Scientist: The target is an acyl-CoA thioesterase, or one domain of it, and the binder is a 93-residue miniprotein. Which surface does the binder cover? Here are the two starting sequences.

Target sequence: MKTSDLKKKSFKLRVYYYDTDKMGVVYHSNYLKWMEMARTEYFRDVFPYKNMEDMGFILPVKTLNIEYINSAKYDEEIEVSVKIEEINNIKIRFSYEMYNSDGVLKAKAETVNVFVDENGKLKRISNELLEELIK

Starting binder sequence: DDKNRFTISIDAEALDEDFVDPDNPEEEIVKITIKKPDKKPKKYEIKIAPDQIMPVILGTALVIKYDPKTDTAKFYYDDNGKLTELKAKKLPN

Predicted starting complex, target first:
Amino acid sequence: MKTSDLKKKSFKLRVYYYDTDKMGVVYHSNYLKWMEMARTEYFRDVFPYKNMEDMGFILPVKTLNIEYINSAKYDEEIEVSVKIEEINNIKIRFSYEMYNSDGVLKAKAETVNVFVDENGKLKRISNELLEELIK
Amino acid sequence: DDKNRFTISIDAEALDEDFVDPDNPEEEIVKITIKKPDKKPKKYEIKIAPDQIMPVILGTALVIKYDPKTDTAKFYYDDNGKLTELKAKKLPN
Repeated sequence: MKTSDLKKKSFKLRVYYYDTDKMGVVYHSNYLKWMEMARTEYFRDVFPYKNMEDMGFILPVKTLNIEYINSAKYDEEIEVSVKIEEINNIKIRFSYEMYNSDGVLKAKAETVNVFVDENGKLKRISNELLEELIK
Repeated sequence: DDKNRFTISIDAEALDEDFVDPDNPEEEIVKITIKKPDKKPKKYEIKIAPDQIMPVILGTALVIKYDPKTDTAKFYYDDNGKLTELKAKKLPN
């Protein structure tokens, strides 16, 4: 299901020295960590990941696509935006944008996350839960 | 600009199946594609040990170090900050 009305959320972070190589350029893997933070924060006031885990399921990444456009660097402030592009009983497709404080686009990305139970088995969530995730 | 832009795509094949057998886990293949503008994609397969599968797909324990200037990539497993290089099989175009 595609829902153009679902809210976009964002958060800001600062690039610290430990995020970068010796030239002050952010390691590409750190963008993935920022995306995970964004997914966690997206649901914090809707249905926190902790509540999902307590119900016995988790939301791993099945596919990821990220375009690195401009290098993020030491001491930049990065705004990470995330929204749901598509959701159904088995998967969520997220999109992300990452800008610095000057409005320079650093990266664009998309993930498809799937619901799995505590044993790693794919799970179909209830329609009731689906409705909660899209409110 | 375009010379420094690139795309990374990751696909965790274990999550293509309807069922994973937790009593008899197998190694998983993660497929990675790196694409620069105006170049053919470079494709890799990485074998993930059974005990690494869930950390890789849940917490992005897969660390990719890609140098766009040389178009070279190395892949690591991040075990709480300790990086261990993963063997990658480069696939033909």

Colleague: It covers an exposed β-strand of the target, K62 to Y68, along with the loop just before it, F57 to V61, and nearby helix residues such as H28 and S29. The binder's first strand pairs with the target strand: the backbones of binder F6, I8, I10 and A12 hydrogen-bond with those of target Y68, I66, L64 and K62. Charge pairs flank this, with binder R5 facing target E67, and binder D11 and D16 both facing target K62. Binder L15, I57 and L58 cover target P60. Structures and rankings alike come from a prediction model, and no experiment has checked them.

Scientist: Start in the paired strand: I to R at position 8 and S to V at position 9. I8 pairs with target I66 and packs against Y68, while S9 hydrogen-bonds to N65. What happens?

Colleague: The variant ranks far worse, so the working design stays as it is. The model no longer places either residue with confidence, so there are no new contacts to read. A likely reason is that R8 puts a charge where an oily side chain sat, while V9 cannot make the side-chain hydrogen bond to N65.

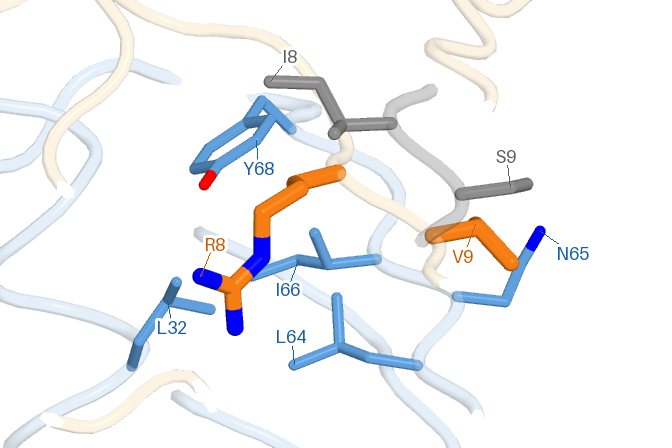
I8R and S9V, with the variant laid onto the earlier design's pose: old side chains gray, new ones orange, and target residues L32, L64, N65, I66 and Y68 blue. Each close-up shows one of several predicted models, with close polar atoms joined by dashes; the discussion ignores those that don't recur across predictions.

Scientist: Next, three substitutions in loops: D to T at position 16, F to E at position 19 and I to A at position 53. D16 holds a salt bridge with target K62, F19 only grazes K121, and I53 has no lasting contact.

Colleague: This one ranks worse and is set aside. None of the three new residues keeps a steady contact, and I57 also loses its backbone hydrogen bond with target V61. The uncharged T16 cannot form a salt bridge with K62, which may contribute.

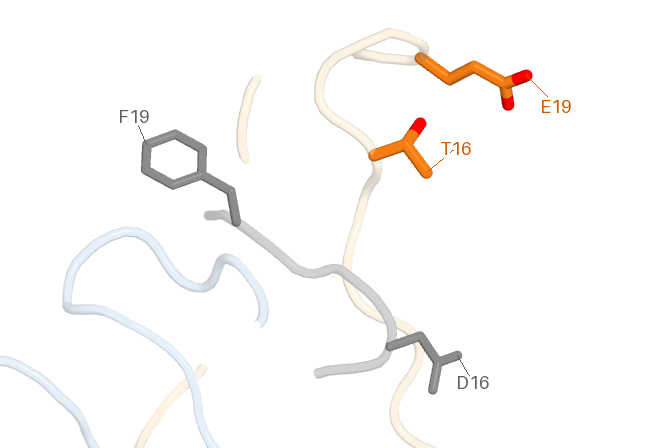
D16T and F19E, with the old binder laid onto the new pose; no target residue is close enough to be drawn.

Scientist: What about I to F at position 10 with D to S at position 16? I10 pairs with target L64 and packs on it, and D16 is again the partner of K62.

Colleague: Predicted binding is far weaker, and the working design is unchanged. The model gives no trustworthy placement for either residue. The larger F10 may not fit in the paired strand, and S16 lacks the charge to match K62, but the two effects can't be separated.

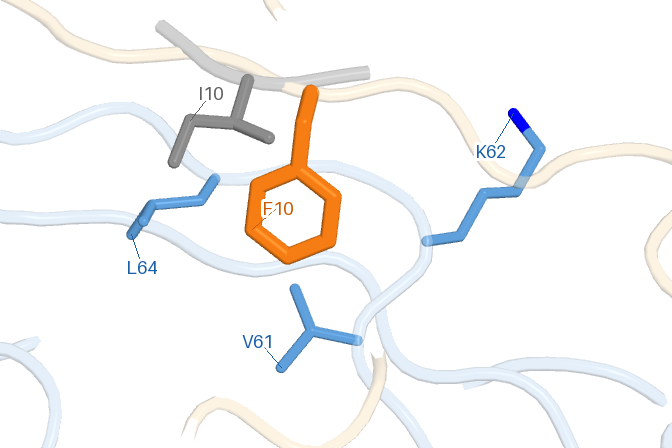
I10F, with target residues V61, K62 and L64.

Scientist: Now the cluster around target P60: L to F at position 15, I to P at position 57 and L to Y at position 58. L15 packs on P60, K62 and V114, I57 packs on P60 and bonds to the backbone of V61, and L58 packs on P60 alone.

Colleague: The variant is predicted to bind better, and all three substitutions carry forward. F15 keeps the old contacts and adds V116. P57 now packs on I58, and its backbone bond moves to L59. Y58 packs on Y49, E53, I58 and L59, and its side chain hydrogen-bonds to E53 and to the backbone of Y49, while its own backbone bonds to R39. The likely gain is an aromatic ring with a polar hydroxyl, which can pack and hydrogen-bond at once, though the three changes came together.

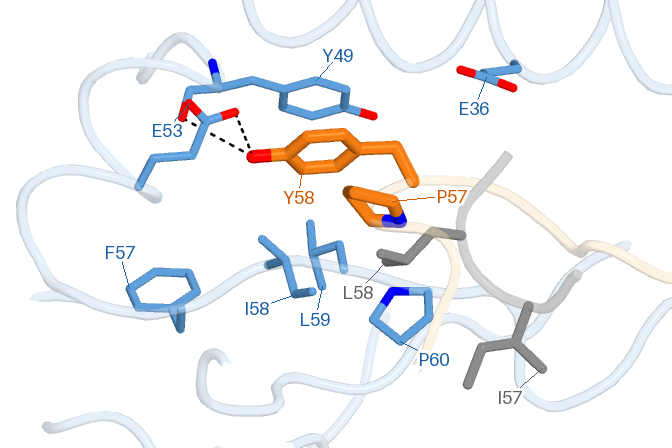
L58Y and I57P, with target residues E36, Y49, E53, F57, I58, L59 and P60.

Scientist: On that design, A to N at position 12 and D to K at position 38. A12 pairs with the backbone of target K62, and D38 touches nothing steadily.

Colleague: It ranks better, so N12 and K38 join the working design. N12 keeps the backbone pairing, K38 still has no steady contact, and F15 now also packs on V61. These small shifts don't really explain the gain, nor do they show which substitution matters.

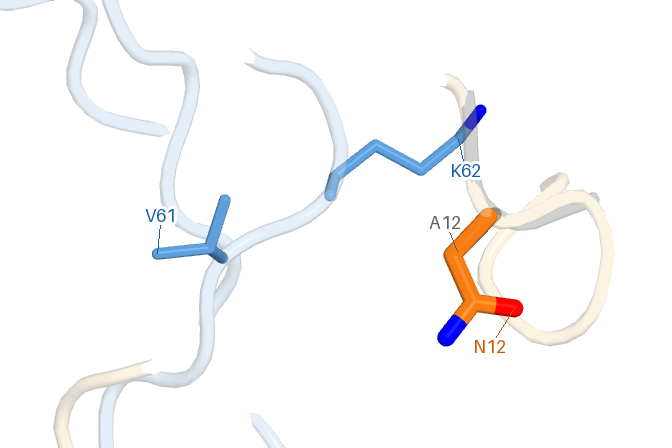
A12N, with target residues V61 and K62.

Scientist: Then D to E at position 11 and I to L at position 46. D11 has a salt bridge with target K62 and packs on T63, and I46 is away from the interface.

Colleague: The variant ranks worse and is dropped. E11 keeps both of D11's contacts, and L46 makes none. Elsewhere, F15 loses V61 and P55 loses G120. The longer E11 side chain may disturb its surroundings, but the contacts at position 11 don't show it.

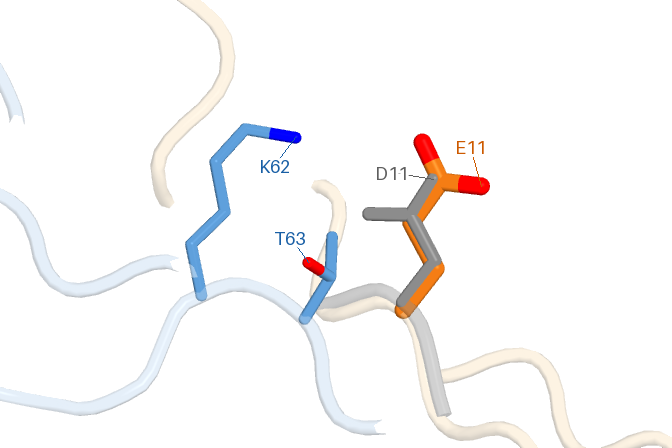
D11E, with target residues K62 and T63.

Scientist: Two residues without steady contacts come next: E to L at position 13 and A to G at position 61.

Colleague: The ranking is about level, and the working design stays. Neither new residue reaches the target steadily. Around them, Y58 gains packing on E36 and T60 on V61, while F15 loses V61 and P55 loses P60. Since neither position holds the target before or after, a small effect is unsurprising.

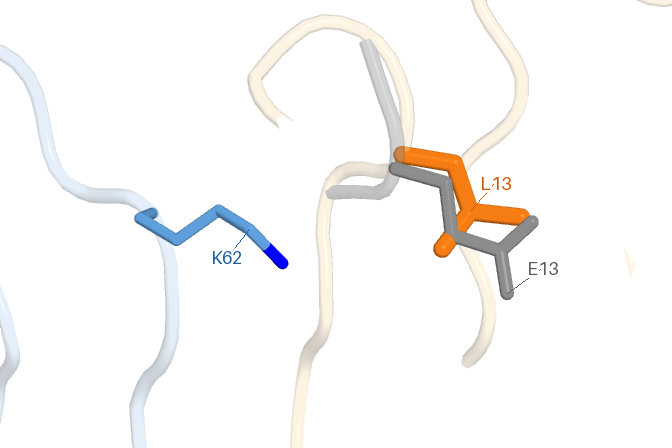
E13L, with target residue K62.

Scientist: And E to P at position 17 with M to L at position 54? E17 lightly touches target I90 and L122, and M54 has no steady contact.

Colleague: Again there is little to separate it from the working design, which is kept. P17 packs on L122, but the neighboring D16 loses its salt bridge with K62, and L54 stays out of contact. The oily contact may offset the lost charge pair.

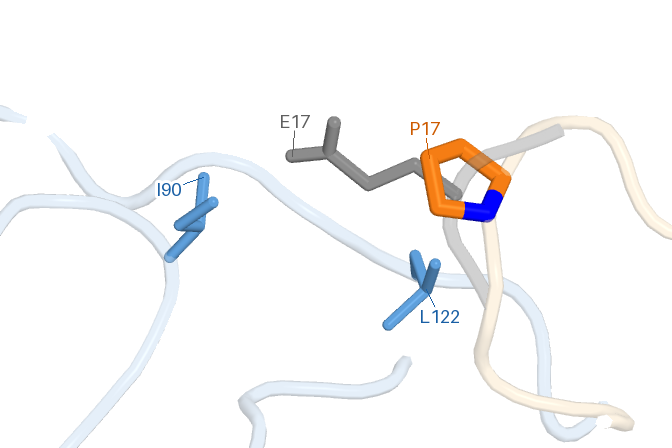
E17P, with target residues I90 and L122.

Scientist: Back to the strand: I to E at position 8, F to M at position 15 and P to L at position 68. I8 still pairs with I66 and packs on Y68, F15 covers P60, V61, K62, V114 and V116, and P68 brushes H28.

Colleague: Predicted binding is far weaker, and nothing carries forward. No confident placement survives for the three residues. As with R8 earlier, E8 puts a charge in an oily spot, which probably hurts, though the share due to M15 or L68 is unknown.

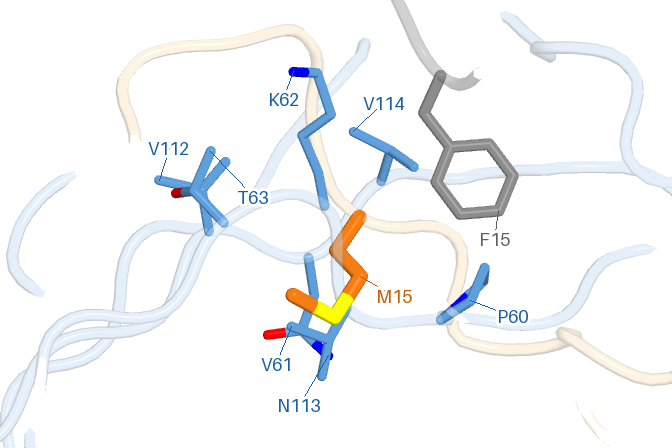
F15M, with the variant laid onto the earlier design's pose, and target residues P60, V61, K62, T63, V112, N113 and V114.

Scientist: T to V at position 7, M to Y at position 54 and Y to P at position 66. T7 makes slight contact with N65, I66 and E67, M54 has none that lasts, and the backbone of Y66 hydrogen-bonds to target H28.

Colleague: This variant ranks far worse, leaving the working design in place. The model is unsure where all three residues sit. P66 is a plausible culprit, because proline has no backbone N–H and fits poorly inside a strand.

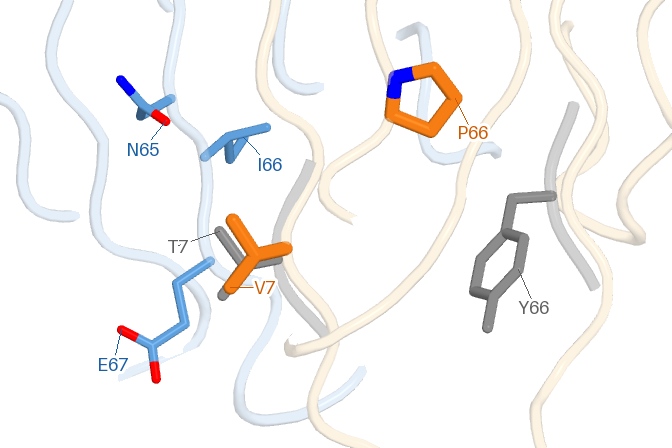
T7V and Y66P, with target residues N65, I66 and E67.

Scientist: D to L at position 11, M to F at position 54 and V to I at position 63. D11 has its salt bridge with K62 and packing on T63, M54 is still free of steady contacts, and V63 lightly touches S29.

Colleague: It ranks worse and goes no further. L11 packs on K62 but cannot pair with its charge, which may be the cost. I63 does pack on S29, while F54 finds no partner. F15 loses V61, and P55 loses P60 and G120.

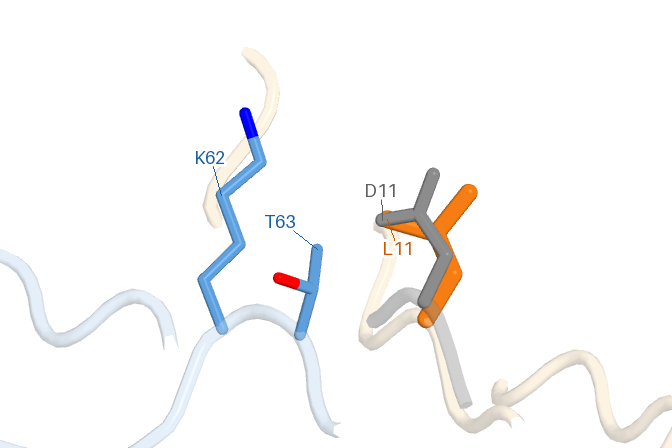
D11L, with target residues K62 and T63.

Scientist: Now D to G at position 16, P to F at position 57 and Y to S at position 58. That touches D16's salt bridge with K62, P57's packing on I58 and backbone bond with L59, and all of Y58's contacts with R39, Y49, E53, I58 and L59.

Colleague: The variant is predicted to bind worse, so the working design holds. S58 only skims E36, R39 and P60, G16 has slight contact with L122, and F57 bonds to the backbone of V61 instead of L59. N12 and M54 gain contacts with V61 and I58. The small S58 has no ring to pack, a likely part of the loss.

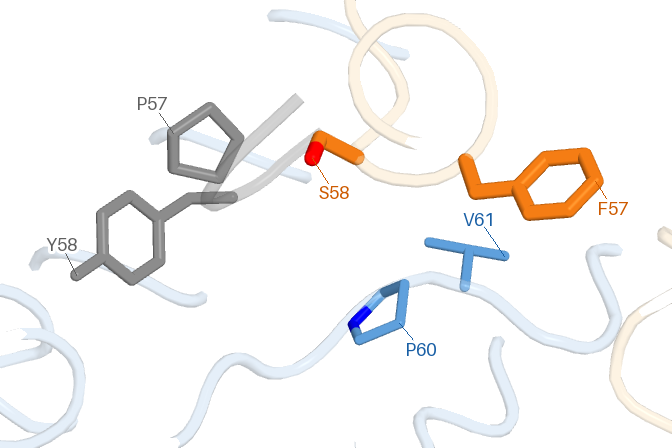
Y58S and P57F, with the old binder laid onto the new pose, and target residues P60 and V61.

Scientist: Same pair, oily this time: P to I at position 57 and Y to L at position 58.

Colleague: Predicted binding is far weaker, and the pair is rejected. I57 packs on P60 and bonds to V61's backbone, as in the starting design, while L58 makes only light contact with E36, I58 and P60. L58 is oily but has no hydroxyl, so it cannot replace Y58's side-chain hydrogen bonds.

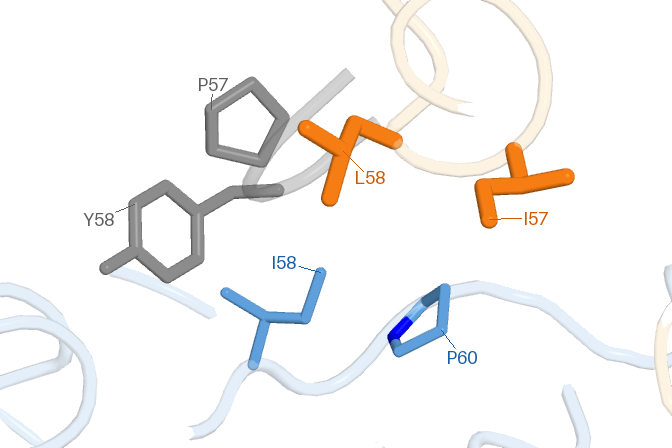
Y58L and P57I, with the old binder laid onto the new pose, and target residues I58 and P60.

Scientist: A polar version: P to Q at position 57 and Y to H at position 58, plus E to R at position 17, where E17 grazes I90 and L122.

Colleague: It ranks worse, and the working design is retained. H58 packs on I58 only, Q57 bonds to V61's backbone, and R17 has no steady contact. Histidine is aromatic and polar but smaller than tyrosine, which may be why most of Y58's contacts go.

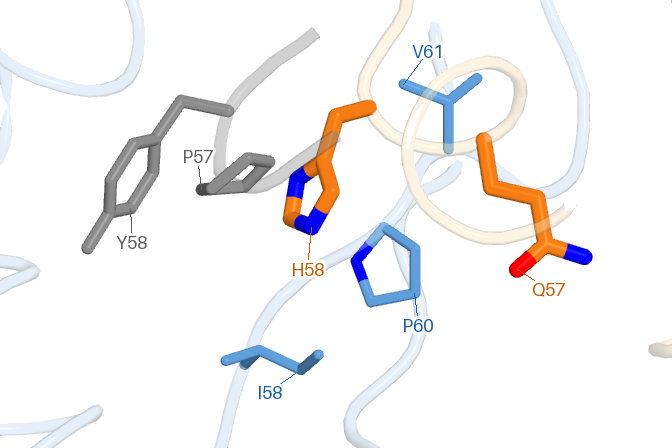
Y58H and P57Q, with the old binder laid onto the new pose, and target residues I58, P60 and V61.

Scientist: N to Y at position 4, E to D at position 17 and P to D at position 55. N4 barely meets Y68, E17 is as before, and P55 packs on I58, P60 and G120.

Colleague: The variant ranks worse and is left behind. Y4 gains a backbone bond with I69 and packs on S71, but D55 holds nothing, P57 loses its bond with L59, and Y58 loses its bond to Y49's backbone. The charged D55 is a poor match for the oily patch P55 covered, a possible cause.

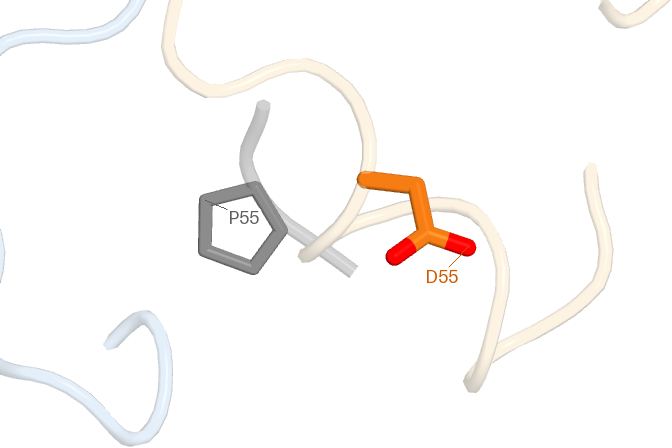
P55D, with the old binder laid onto the new pose; no target residue is close enough to be drawn.

Scientist: S to T at position 9, where S9 hydrogen-bonds to N65, and E to L at position 13 again.

Colleague: The two designs rank about equal, so the working design remains. T9 keeps the bond to N65, as expected when one hydroxyl side chain replaces another, and L13 still has no steady contact.

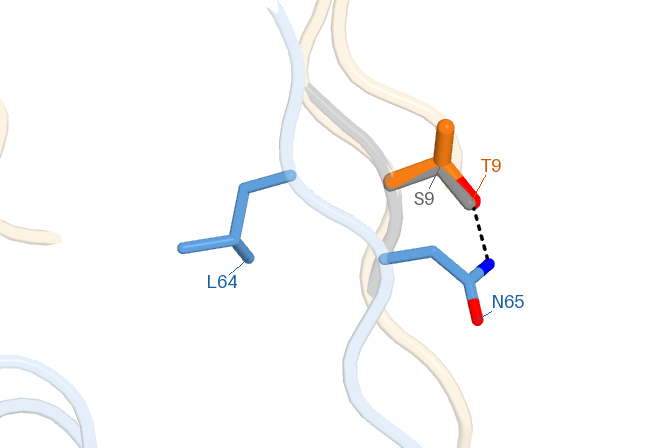
S9T, with target residues L64 and N65.

Scientist: I to L at position 8, V to R at position 56 and V to Y at position 63. I8 pairs with I66 and packs on Y68, V56 just reaches P60, and V63 just reaches S29.

Colleague: This one ranks better, and all three become part of the working design. L8 keeps the pairing and packs on I66 as well as Y68. Y63 packs on S29, the backbone of I64 now bonds to S29, and R56 is little changed. F15 trades V61 for L122. More oily and aromatic packing probably helps, though no single substitution can claim the gain.

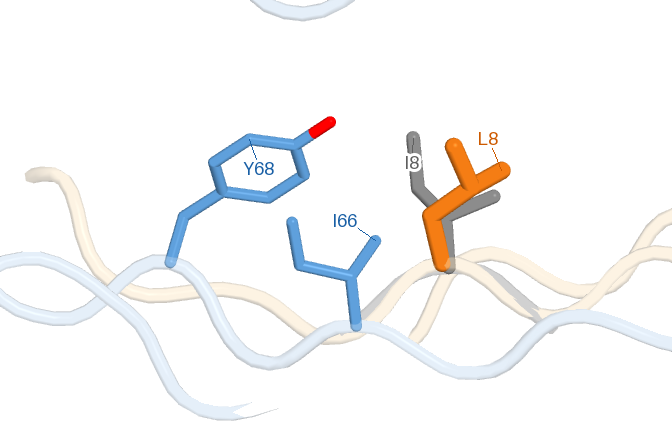
I8L, with target residues I66 and Y68.

Scientist: D to S at position 11, F to E at position 15 and Y to F at position 63. D11 pairs with K62 and packs on T63, F15 covers P60, K62, V114, V116 and L122, and Y63 packs on S29.

Colleague: The variant is predicted to bind worse and is discarded. E15 keeps only a faint contact with K62, and S11 touches K62 and T63 lightly. F63 packs on both Y27 and S29. The likeliest cost is a charged E15 where an aromatic ring had covered mostly oily residues.

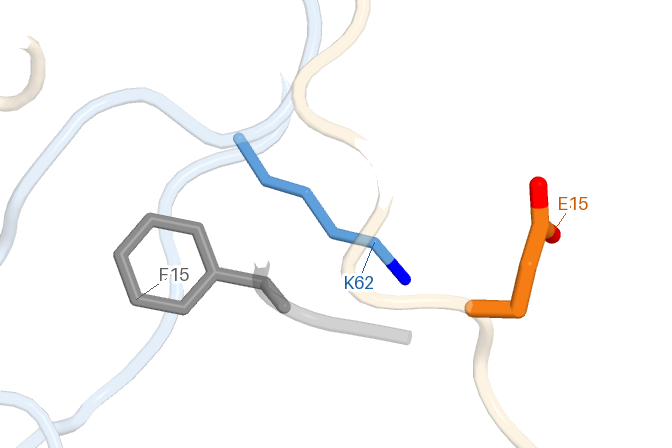
F15E, with the old binder laid onto the new pose, and target residue K62.

Scientist: R to V at position 56, Y to W at position 58 and Y to S at position 66. R56 brushes P60, Y58 has its full set of contacts, and Y66's backbone bonds to H28.

Colleague: It ranks far worse, so the working design stands. W58 slightly touches V61 and nothing else, and V56 and S66 have no steady contact. The backbone bonds of P57 to L59 and I64 to S29 also go. Tryptophan is aromatic but bulkier and lacks tyrosine's hydroxyl, which may be why it doesn't substitute here.

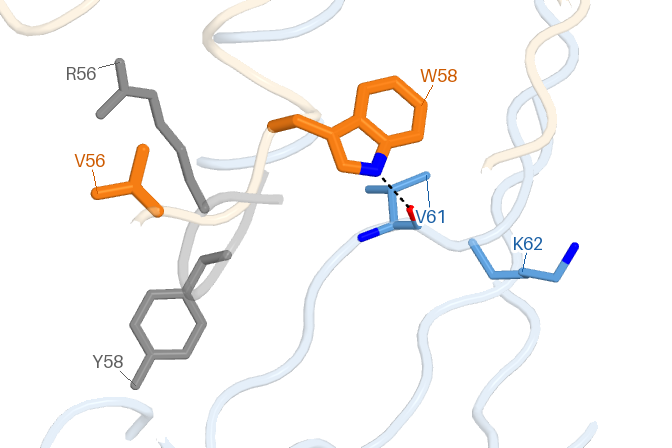
Y58W and R56V, with the old binder laid onto the new pose, and target residues V61 and K62.

Scientist: So which design ends up on top?

Colleague: The one carrying L8, N12, F15, K38, R56, P57, Y58 and Y63. It ranks far better than the starting design, and its interface is predicted with confidence.

Final binder sequence: DDKNRFTLSIDNEAFDEDFVDPDNPEEEIVKITIKKPKKKPKKYEIKIAPDQIMPRPYGTALYIKYDPKTDTAKFYYDDNGKLTELKAKKLPN

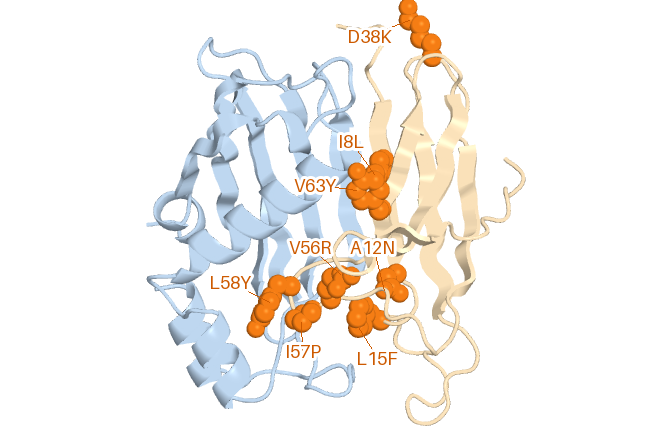
The whole final complex, with the target pale blue, the binder pale orange, and the side chains that differ from the start shown as orange spheres.

Scientist: What does this target want from a binder?

Colleague: The predictions favor a strand that pairs with target K62 to Y68, with uncharged, oily residues at binder positions 8 and 10. L8 appears in a better-ranked variant, while R8, E8 and F10 all appear in far worse ones. Position 9 suits a small hydroxyl side chain, S or T, that can reach N65.

Near K62, D is the safest choice at position 11: E, L and S all come with worse rankings, always alongside other changes. D16 is less certain. Its replacements rank worse in company, yet one variant loses that salt bridge and still ranks level.

Position 15 favors a broad aromatic such as F over P60 and V114, and the variants with M or E there rank worse. Position 58 gives the most consistent signal: Y both packs and hydrogen-bonds around Y49 and E53, and S, L, H and W all accompany losses. P57 goes with it, but its own share is never isolated. Y63 looks useful beside S29, again without proof that it acts alone.

What to avoid is charge in the oily parts of the strand or over P60, and proline at position 66, where the backbone meets H28. Positions 13, 54 and 61 seem tolerant of the oily or small residues in the level-ranked variants, so they offer little to gain through direct contact.